# Nanobody variants against a bacterial hemerythrin-like domain-containing protein

Target sequence: MRMPNHNIPERIGSAQHYEVLISKQEQICHRLELLADQLPDRIDTLAATTLADALYPTLRTCQDLEEAYVFPIILKWDRTLGPTVARLRAEHVEDEEHASVVAEAVTHFARSPRHADAERLGYLIRGLFQPLMRHSAFDRDIILPLYCRAGEPYS

Starting nanobody (VHH), numbered sequentially along the chain: EVQLVESGGGVVQPGGSLRLSCAASGFTFSDYDMYWYRQAAGIERELIASIDAYELIDYVDSVKGRFTISRDNSENTMYLQMNSLRAEDTGLYYCAALRVVRETRRFTEYWGQGTLVTVSS

Every structure and every effect on binding described here is predicted by a model, not measured.

## 1. p.Tyr35Phe + p.Tyr54His + p.Leu56Phe + p.Glu109Met

This candidate is a poorer predicted binder than the starting design, which remains the parent. In the parent, Tyr35 (CDR1) hydrogen-bonds to target His17, Tyr54 and Leu56 (CDR2) lie against the target's helices, and Glu109 (CDR3) touches target Ile12. The candidate cannot be placed reliably, so the contacts do not reveal which substitution is responsible.

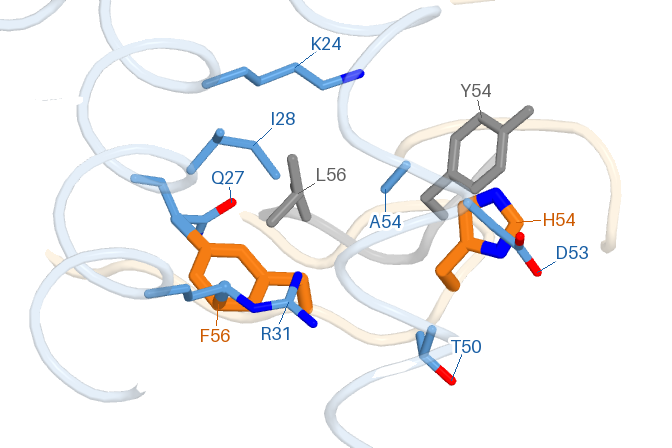
Binder p.Leu56Phe and p.Tyr54His with target Lys24, Gln27, Asp53 and Ala54, showing old side chains in gray, new ones in orange and target residues in blue. Here and below, any dashes link polar atoms that lie close in one sampled model; the discussion ignores those that don't recur across predictions.

## 2. p.Ser50Phe

Predicted affinity decreases with p.Ser50Phe, and the parent is kept. Ser50 in CDR2 hydrogen-bonds to target Lys24. Phenylalanine has no hydroxyl for that bond and needs much more room. Either difference could explain the result, although the candidate has no dependable pose in which to check.

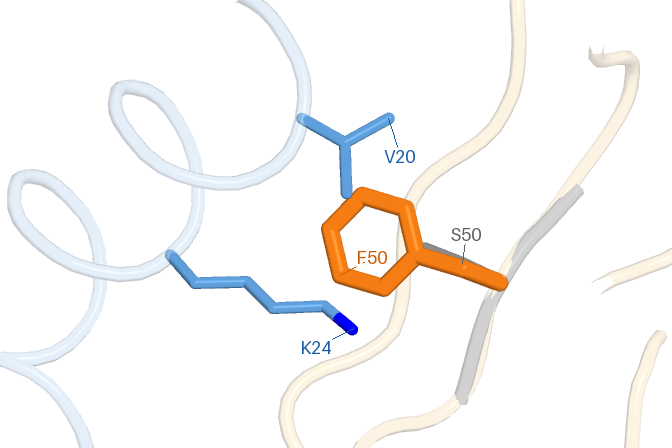
Binder p.Ser50Phe, overlaid on the parent's pose, with target Val20 and Lys24.

## 3. p.Tyr35Met

On its own, p.Tyr35Met gives a poorer predicted binder and is dropped. The parent's Tyr35 both rests against target His17 and hydrogen-bonds to it, whereas the methionine version has no clear binding mode. A flexible side chain with neither ring nor hydroxyl is probably a poor stand-in beside this histidine.

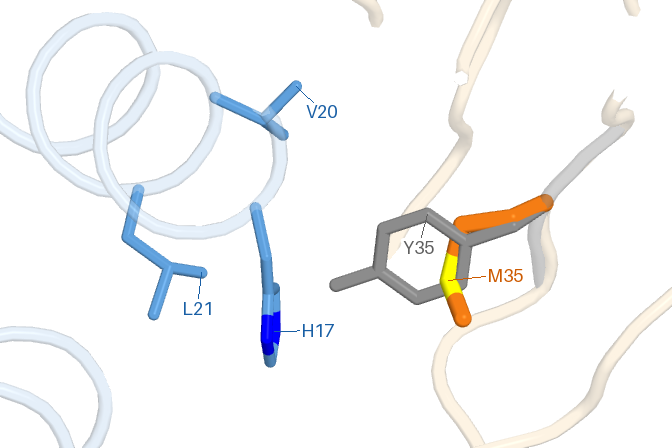
Binder p.Tyr35Met, overlaid on the parent's pose, with target His17, Val20 and Leu21.

## 4. p.Ile57Tyr

With p.Ile57Tyr, predicted affinity decreases, so isoleucine stays. This CDR2 residue hydrogen-bonds to target Gln27 through its backbone, which tyrosine could in principle do as well. The candidate's placement is uncertain, and the contacts do not explain the loss.

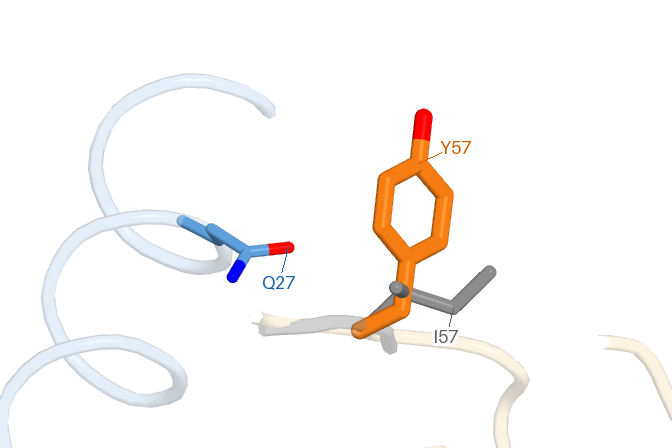
Binder p.Ile57Tyr beside target Gln27.

## 5. p.Tyr54Ser + p.Leu56Phe + p.Leu98Phe + p.Arg102Ile

The combination is a poorer predicted binder and is not carried forward. In the parent, Tyr54 covers target Asp53, Ala54 and Pro57, and Leu56 fits among target Lys24, Gln27, Ile28 and Thr58. In CDR3, Leu98 meets target Ile12 and His17, while Arg102 only grazes the target. Disturbed CDR2 packing is a plausible cause, but no reliable pose is available to support it.

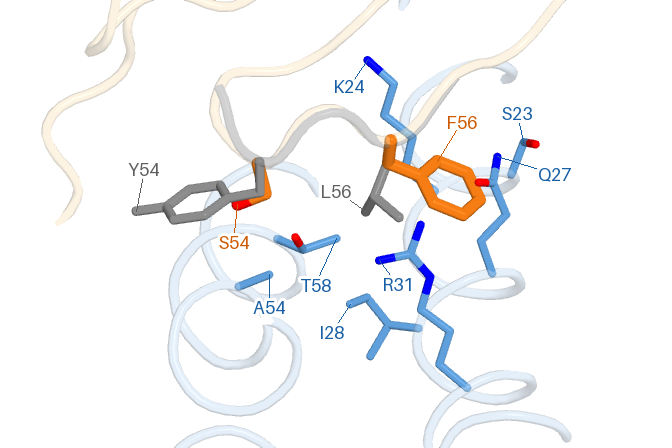
Binder p.Leu56Phe and p.Tyr54Ser, overlaid on the parent's pose, with target Lys24, Gln27, Ile28 and Ala54.

## 6. p.Tyr35His + p.Tyr54Leu + p.Asp58Asn + p.Arg105Lys

Predicted affinity decreases, leaving the parent in place. Besides replacing Tyr35 and Tyr54, this set alters binder Asp58, which hydrogen-bonds to target Ser23, and binder Arg105, which forms salt bridges with target Asp64 and Glu67. The modelled complex is too uncertain to show new contacts, and no single substitution can be blamed.

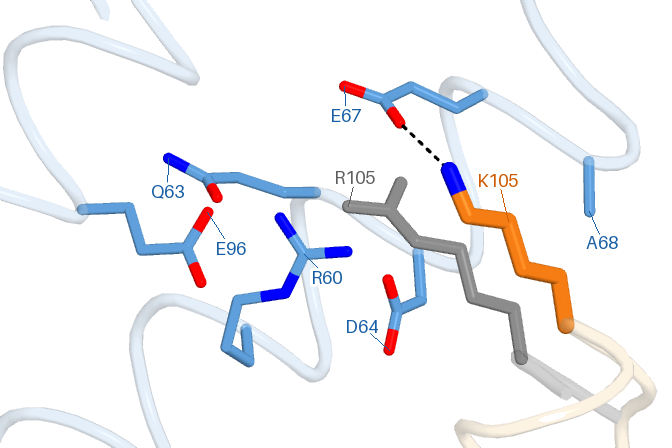
Binder p.Arg105Lys with target Arg60, Asp64 and Glu67.

## 7. p.Asp52Asn

The p.Asp52Asn candidate is a far better predicted binder and becomes the parent. Like aspartate, Asn52 in CDR2 lies against target Lys24, but it adds a hydrogen bond to target Thr58. An amide can donate hydrogen bonds as well as accept them, which may suit this spot.

The whole nanobody also shifts. Its Val100 gains contact with target Leu65 and Tyr69, and its Arg102 hydrogen-bonds to target Gln63. Some contacts go, including the salt bridge from binder Arg105 to target Glu67. The gain may therefore reflect the new seating as much as the local bond.

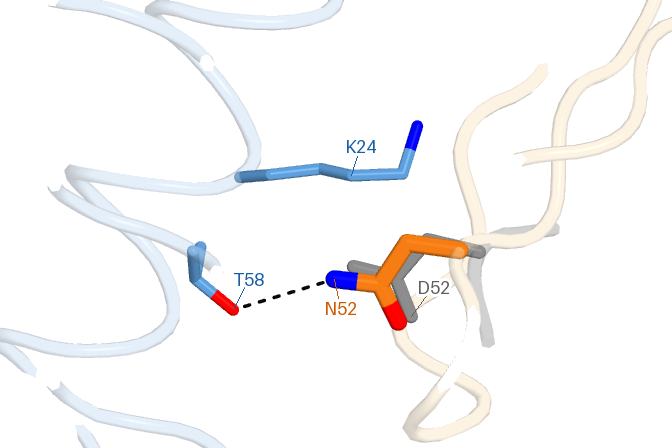
Binder p.Asp52Asn with target Lys24 and Thr58.

## 8. p.Ser50Tyr + p.Tyr54Ile + p.Leu56Asp + p.Asp58Ser

These CDR2 substitutions decrease predicted affinity and are discarded. Binder Asp56 forms a salt bridge with target Lys24 but gives up leucine's packing against target Ile28, Arg31 and Thr58. Binder positions 50 and 58 lose their hydrogen bonds to target Lys24 and Ser23, respectively. The pose moves, and binder Tyr35 no longer hydrogen-bonds to target His17. The new contacts apparently do not repay these losses.

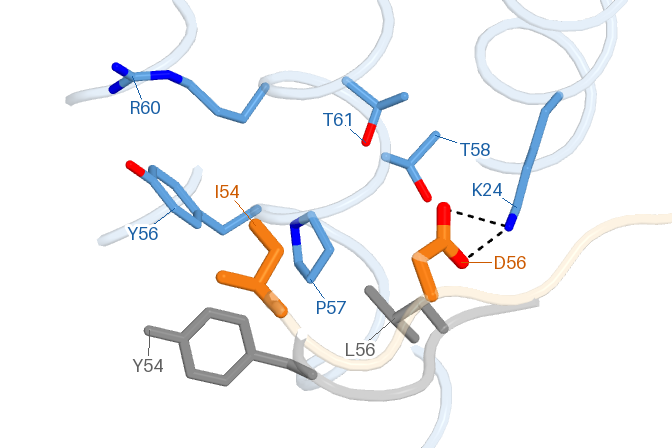
Binder p.Leu56Asp and p.Tyr54Ile with target Lys24, Tyr56 and Pro57, the parent overlaid on the candidate's pose.

## 9. p.Arg106Lys

A poorer predicted binder results from p.Arg106Lys, so the parent stands. Neither side chain makes a lasting contact with the target from this CDR3 position. Elsewhere, binder Val100 loses target Tyr69, while target Arg11 gains packing from binder Trp111 and a like-charged neighbor in binder Arg45. The effect seems indirect and has no clear explanation.

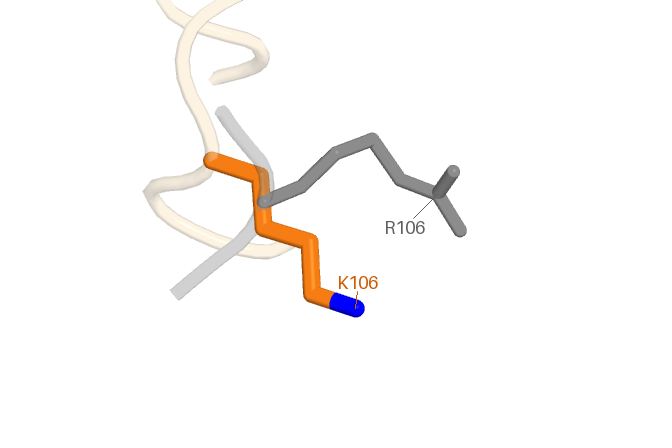
Binder p.Arg106Lys, with no target residue near enough to draw.

## 10. p.Asn52Val + p.Arg102Thr + p.Arg105Tyr

Predicted affinity decreases sharply, and the set is rejected. Valine cannot reproduce the hydrogen bond from binder Asn52 to target Thr58. Threonine removes the charge with which the parent's Arg102 pairs with target Asp64, Glu67 and Glu96. Binder Arg105 only brushes the target in this parent, so the other changes are likelier causes, though the candidate yields no trustworthy pose.

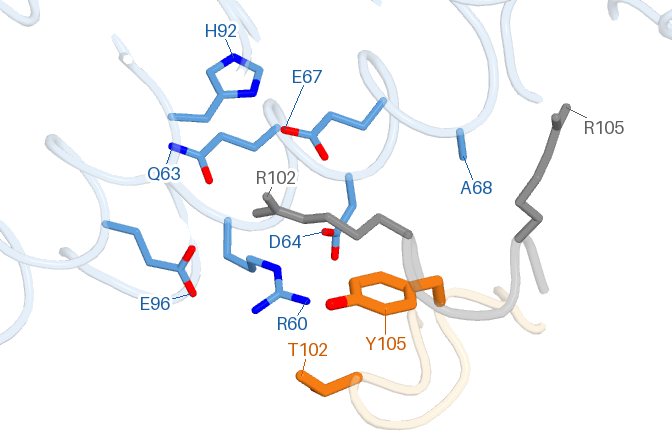
Binder p.Arg102Thr and p.Arg105Tyr, overlaid on the parent's pose, with target Arg60, Asp64, Glu67 and Glu96.

## 11. p.Asn52Asp + p.Leu98Phe + p.Val100Arg

Together these make a better predicted binder, which becomes the parent. Binder Arg100 forms a salt bridge with target Asp64 and lies along target Arg60 and Thr61, despite sharing the former's charge. Binder Phe98 reaches target Ile12 as well as His17. Meanwhile, binder Asp52 lacks the bond to target Thr58, and binder Arg102 withdraws from target Arg60.

Since asparagine was much preferred at position 52 in candidate 7, the CDR3 pair probably drives the gain, but their shares cannot be separated.

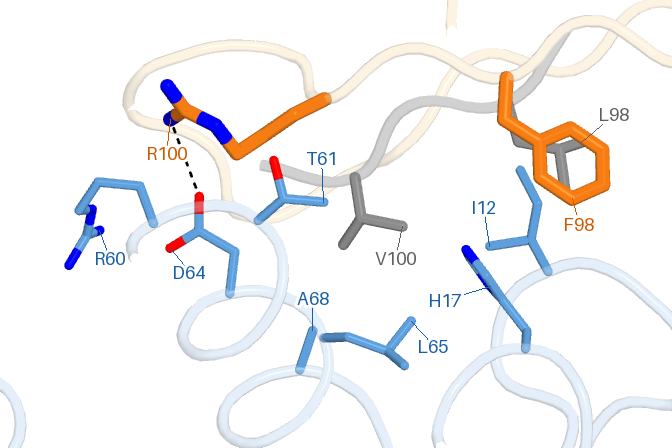
Binder p.Val100Arg and p.Leu98Phe with target Ile12, His17, Arg60 and Asp64.

## 12. p.Ala53Pro + p.Asp58Asn + p.Phe98Met + p.Arg102Pro

Predicted affinity increases, and all four substitutions pass into the new parent. Binder Asn58 keeps its contacts with target Val20 and Ser23 and adds a hydrogen bond to target Gln27. Binder Met98 still covers target Ile12 and His17. Neither proline contacts the target consistently, though both may stiffen their loops.

Target Lys24 exchanges its hydrogen bond with binder Ser50 for salt bridges with binder Asp33 and Asp52. Binder Tyr54 leaves target Pro57 and bonds to the backbone of target Asp53. The credit belongs to the set as a whole.

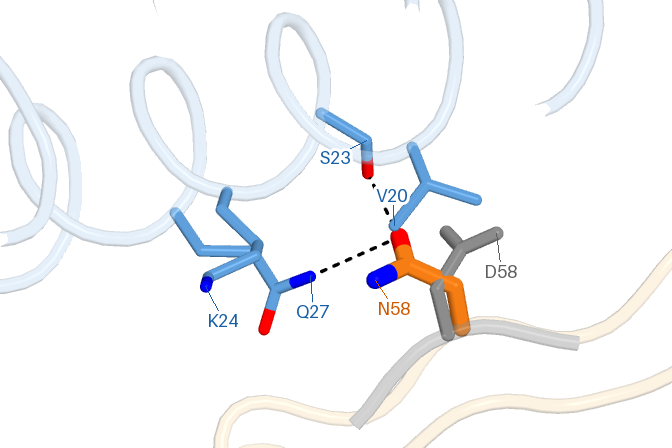
Binder p.Asp58Asn with target Val20, Ser23, Lys24 and Gln27.

## 13. p.Glu109Gln

With p.Glu109Gln, predicted affinity is essentially unchanged, and the parent is retained. Binder Glu109 rests against Arg11 and Ile12 in a target loop. Glutamine keeps the Ile12 contact and hydrogen-bonds to target Glu10 and the Arg11 backbone. These bonds may bring little because they replace similar ones with water.

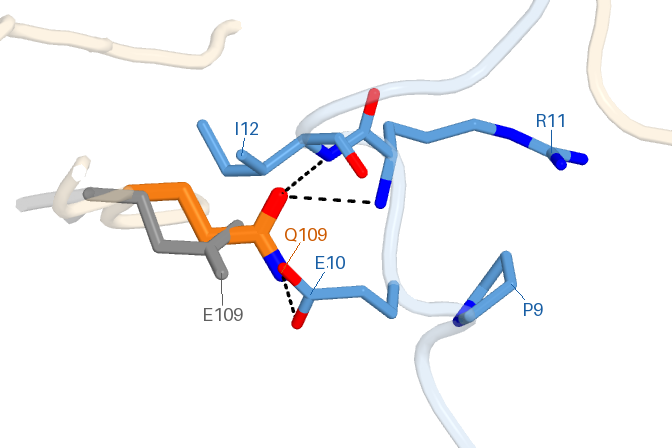
Binder p.Glu109Gln with target Glu10, Arg11 and Ile12.

## 14. p.Arg105Lys

The p.Arg105Lys candidate is about as good a predicted binder as the parent and does not replace it. Lysine stays against target Asp64 but loses arginine's salt bridges to target Asp64 and Glu67. Both side chains sit near the like-charged target Arg60. These bridges seem dispensable here, perhaps because binder Arg100 already pairs with Asp64.

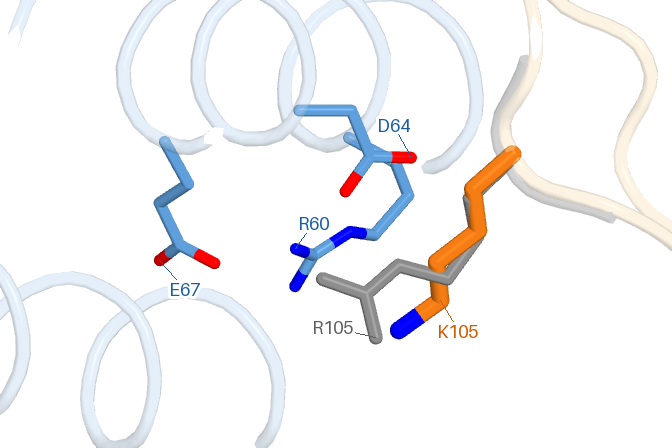
Binder p.Arg105Lys with target Arg60, Asp64 and Glu67.

## 15. p.Tyr54Trp + p.Asn58Pro + p.Phe107Thr

This candidate is a far poorer predicted binder and is set aside. The parent's Phe107 (CDR3) spans target Ile12, His17, Thr61, Asp64, Leu65 and Tyr69, of which the smaller threonine reaches only Ile12. Binder Pro58 loses the hydrogen bonds to target Ser23 and Gln27, and the pose shifts. Binder Trp54 still covers target Asp53 and Ala54, so positions 107 and 58 are the likelier sources of the drop.

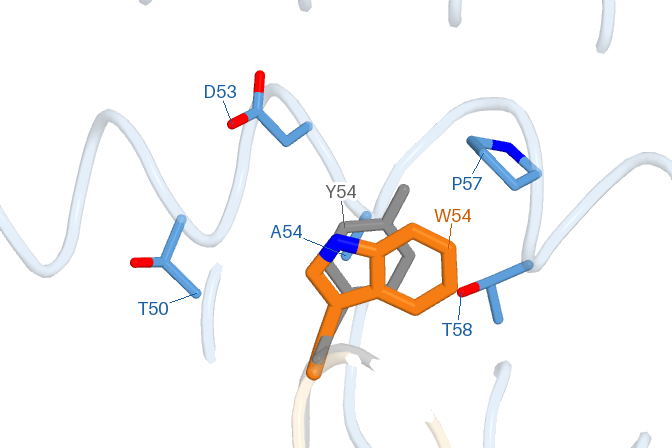
Binder p.Tyr54Trp with target Asp53, Ala54 and Pro57.

## 16. p.Tyr54Phe

Predicted affinity holds roughly level with p.Tyr54Phe, so the parent keeps tyrosine. Phenylalanine loses the hydrogen bond to the backbone of target Asp53, but its ring stays against Asp53 and Ala54 and also reaches target Pro57. This suggests that the ring matters more than the hydroxyl.

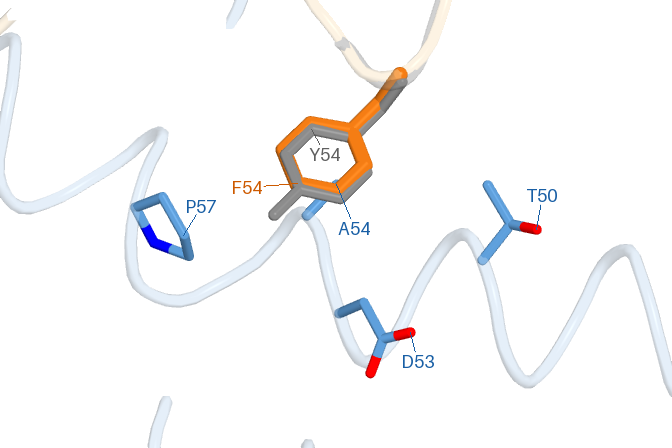
Binder p.Tyr54Phe with target Asp53, Ala54 and Pro57.

## 17. p.Tyr54Phe + p.Asn58Phe + p.Met98Ile + p.Arg105Lys

The result is a comparable predicted binder, and the parent is unchanged. Binder Phe54 and Lys105 behave as they do singly. Binder Phe58 trades hydrogen bonds for packing along target Glu19, Val20 and Ser23, while binder Ile98 keeps target Ile12 but loses His17. Target Lys24 returns to binder Ser50 and gives up its salt bridges. The added packing may offset the lost polar contacts.

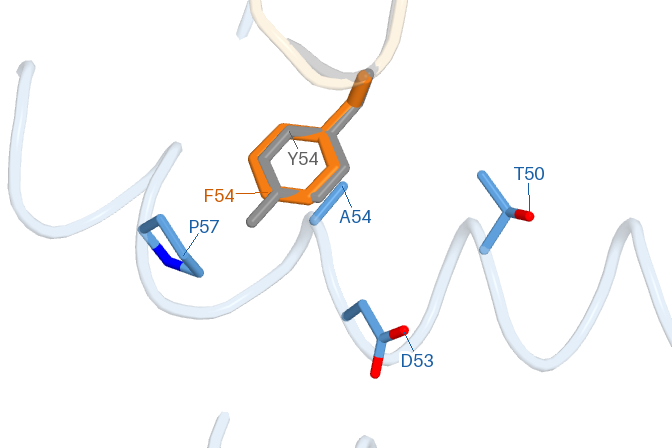
Binder p.Tyr54Phe with target Thr50, Asp53, Ala54 and Pro57.

## 18. p.Asp33Asn + p.Tyr35Ser + p.Asp52Gly + p.Arg100Tyr

Predicted affinity decreases steeply, and the parent is kept. The set removes the binder's acidic partners for target Lys24, its Tyr35 ring against target His17 and its Arg100 salt bridge to target Asp64. No convincing pose emerges. Weakening several parts of the interface at once probably explains the size of the loss.

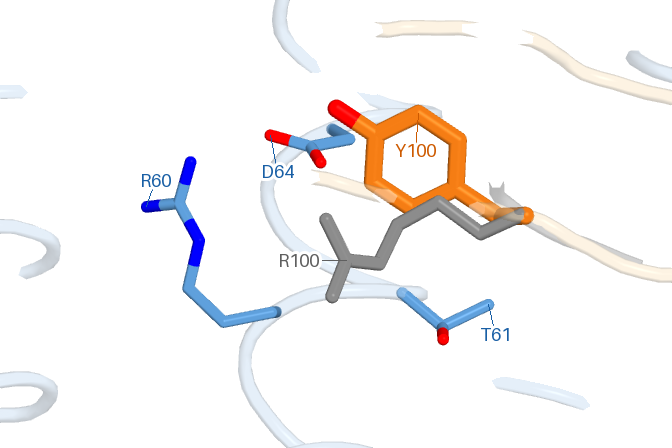
Binder p.Arg100Tyr, overlaid on the parent's pose, with target Arg60, Thr61 and Asp64.

## Overall best design

Candidate 12 ranks highest and is a far better predicted binder than the start, with a confidently modelled interface. It carries p.Ala53Pro + p.Asp58Asn + p.Leu98Met + p.Val100Arg + p.Arg102Pro.

Final sequence: EVQLVESGGGVVQPGGSLRLSCAASGFTFSDYDMYWYRQAAGIERELIASIDPYELINYVDSVKGRFTISRDNSENTMYLQMNSLRAEDTGLYYCAAMRRVPETRRFTEYWGQGTLVTVSS

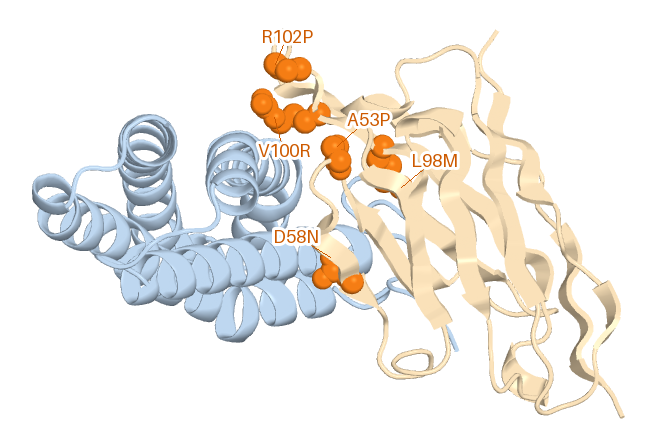
The final complex, with the target in pale blue, the binder in pale orange and side chains that differ from the start as orange spheres.

## What this target wants from a binder

The predictions favor aromatic and hydrophobic side chains around target Ile12 and His17: binder Tyr35, Phe107, and methionine or phenylalanine at 98. Along the target helix from Gln16 to Ile28, binder Leu47 and Leu56 provide packing, and the backbones of Leu47 and Ile57 provide hydrogen bonds. Binder position 58 suits asparagine and, in one combination, phenylalanine. Position 54 accepts tyrosine or phenylalanine.

The favored design also matches charges, with binder Asp33 and Asp52 at target Lys24 and binder Arg100 at target Asp64. Context matters, since asparagine at 52 is strongly favored with the starting CDR3. Lysine at 105 or glutamine at 109 makes little predicted difference.

The predictions argue against replacing binder Tyr35, placing a bulky ring at 50, and introducing tyrosine at 57 or lysine at 106. On the evidence of combined substitutions only, they also disfavor replacing Leu56, shrinking Phe107, putting proline at 58, and stripping away the charged partners of target Lys24 and Asp64.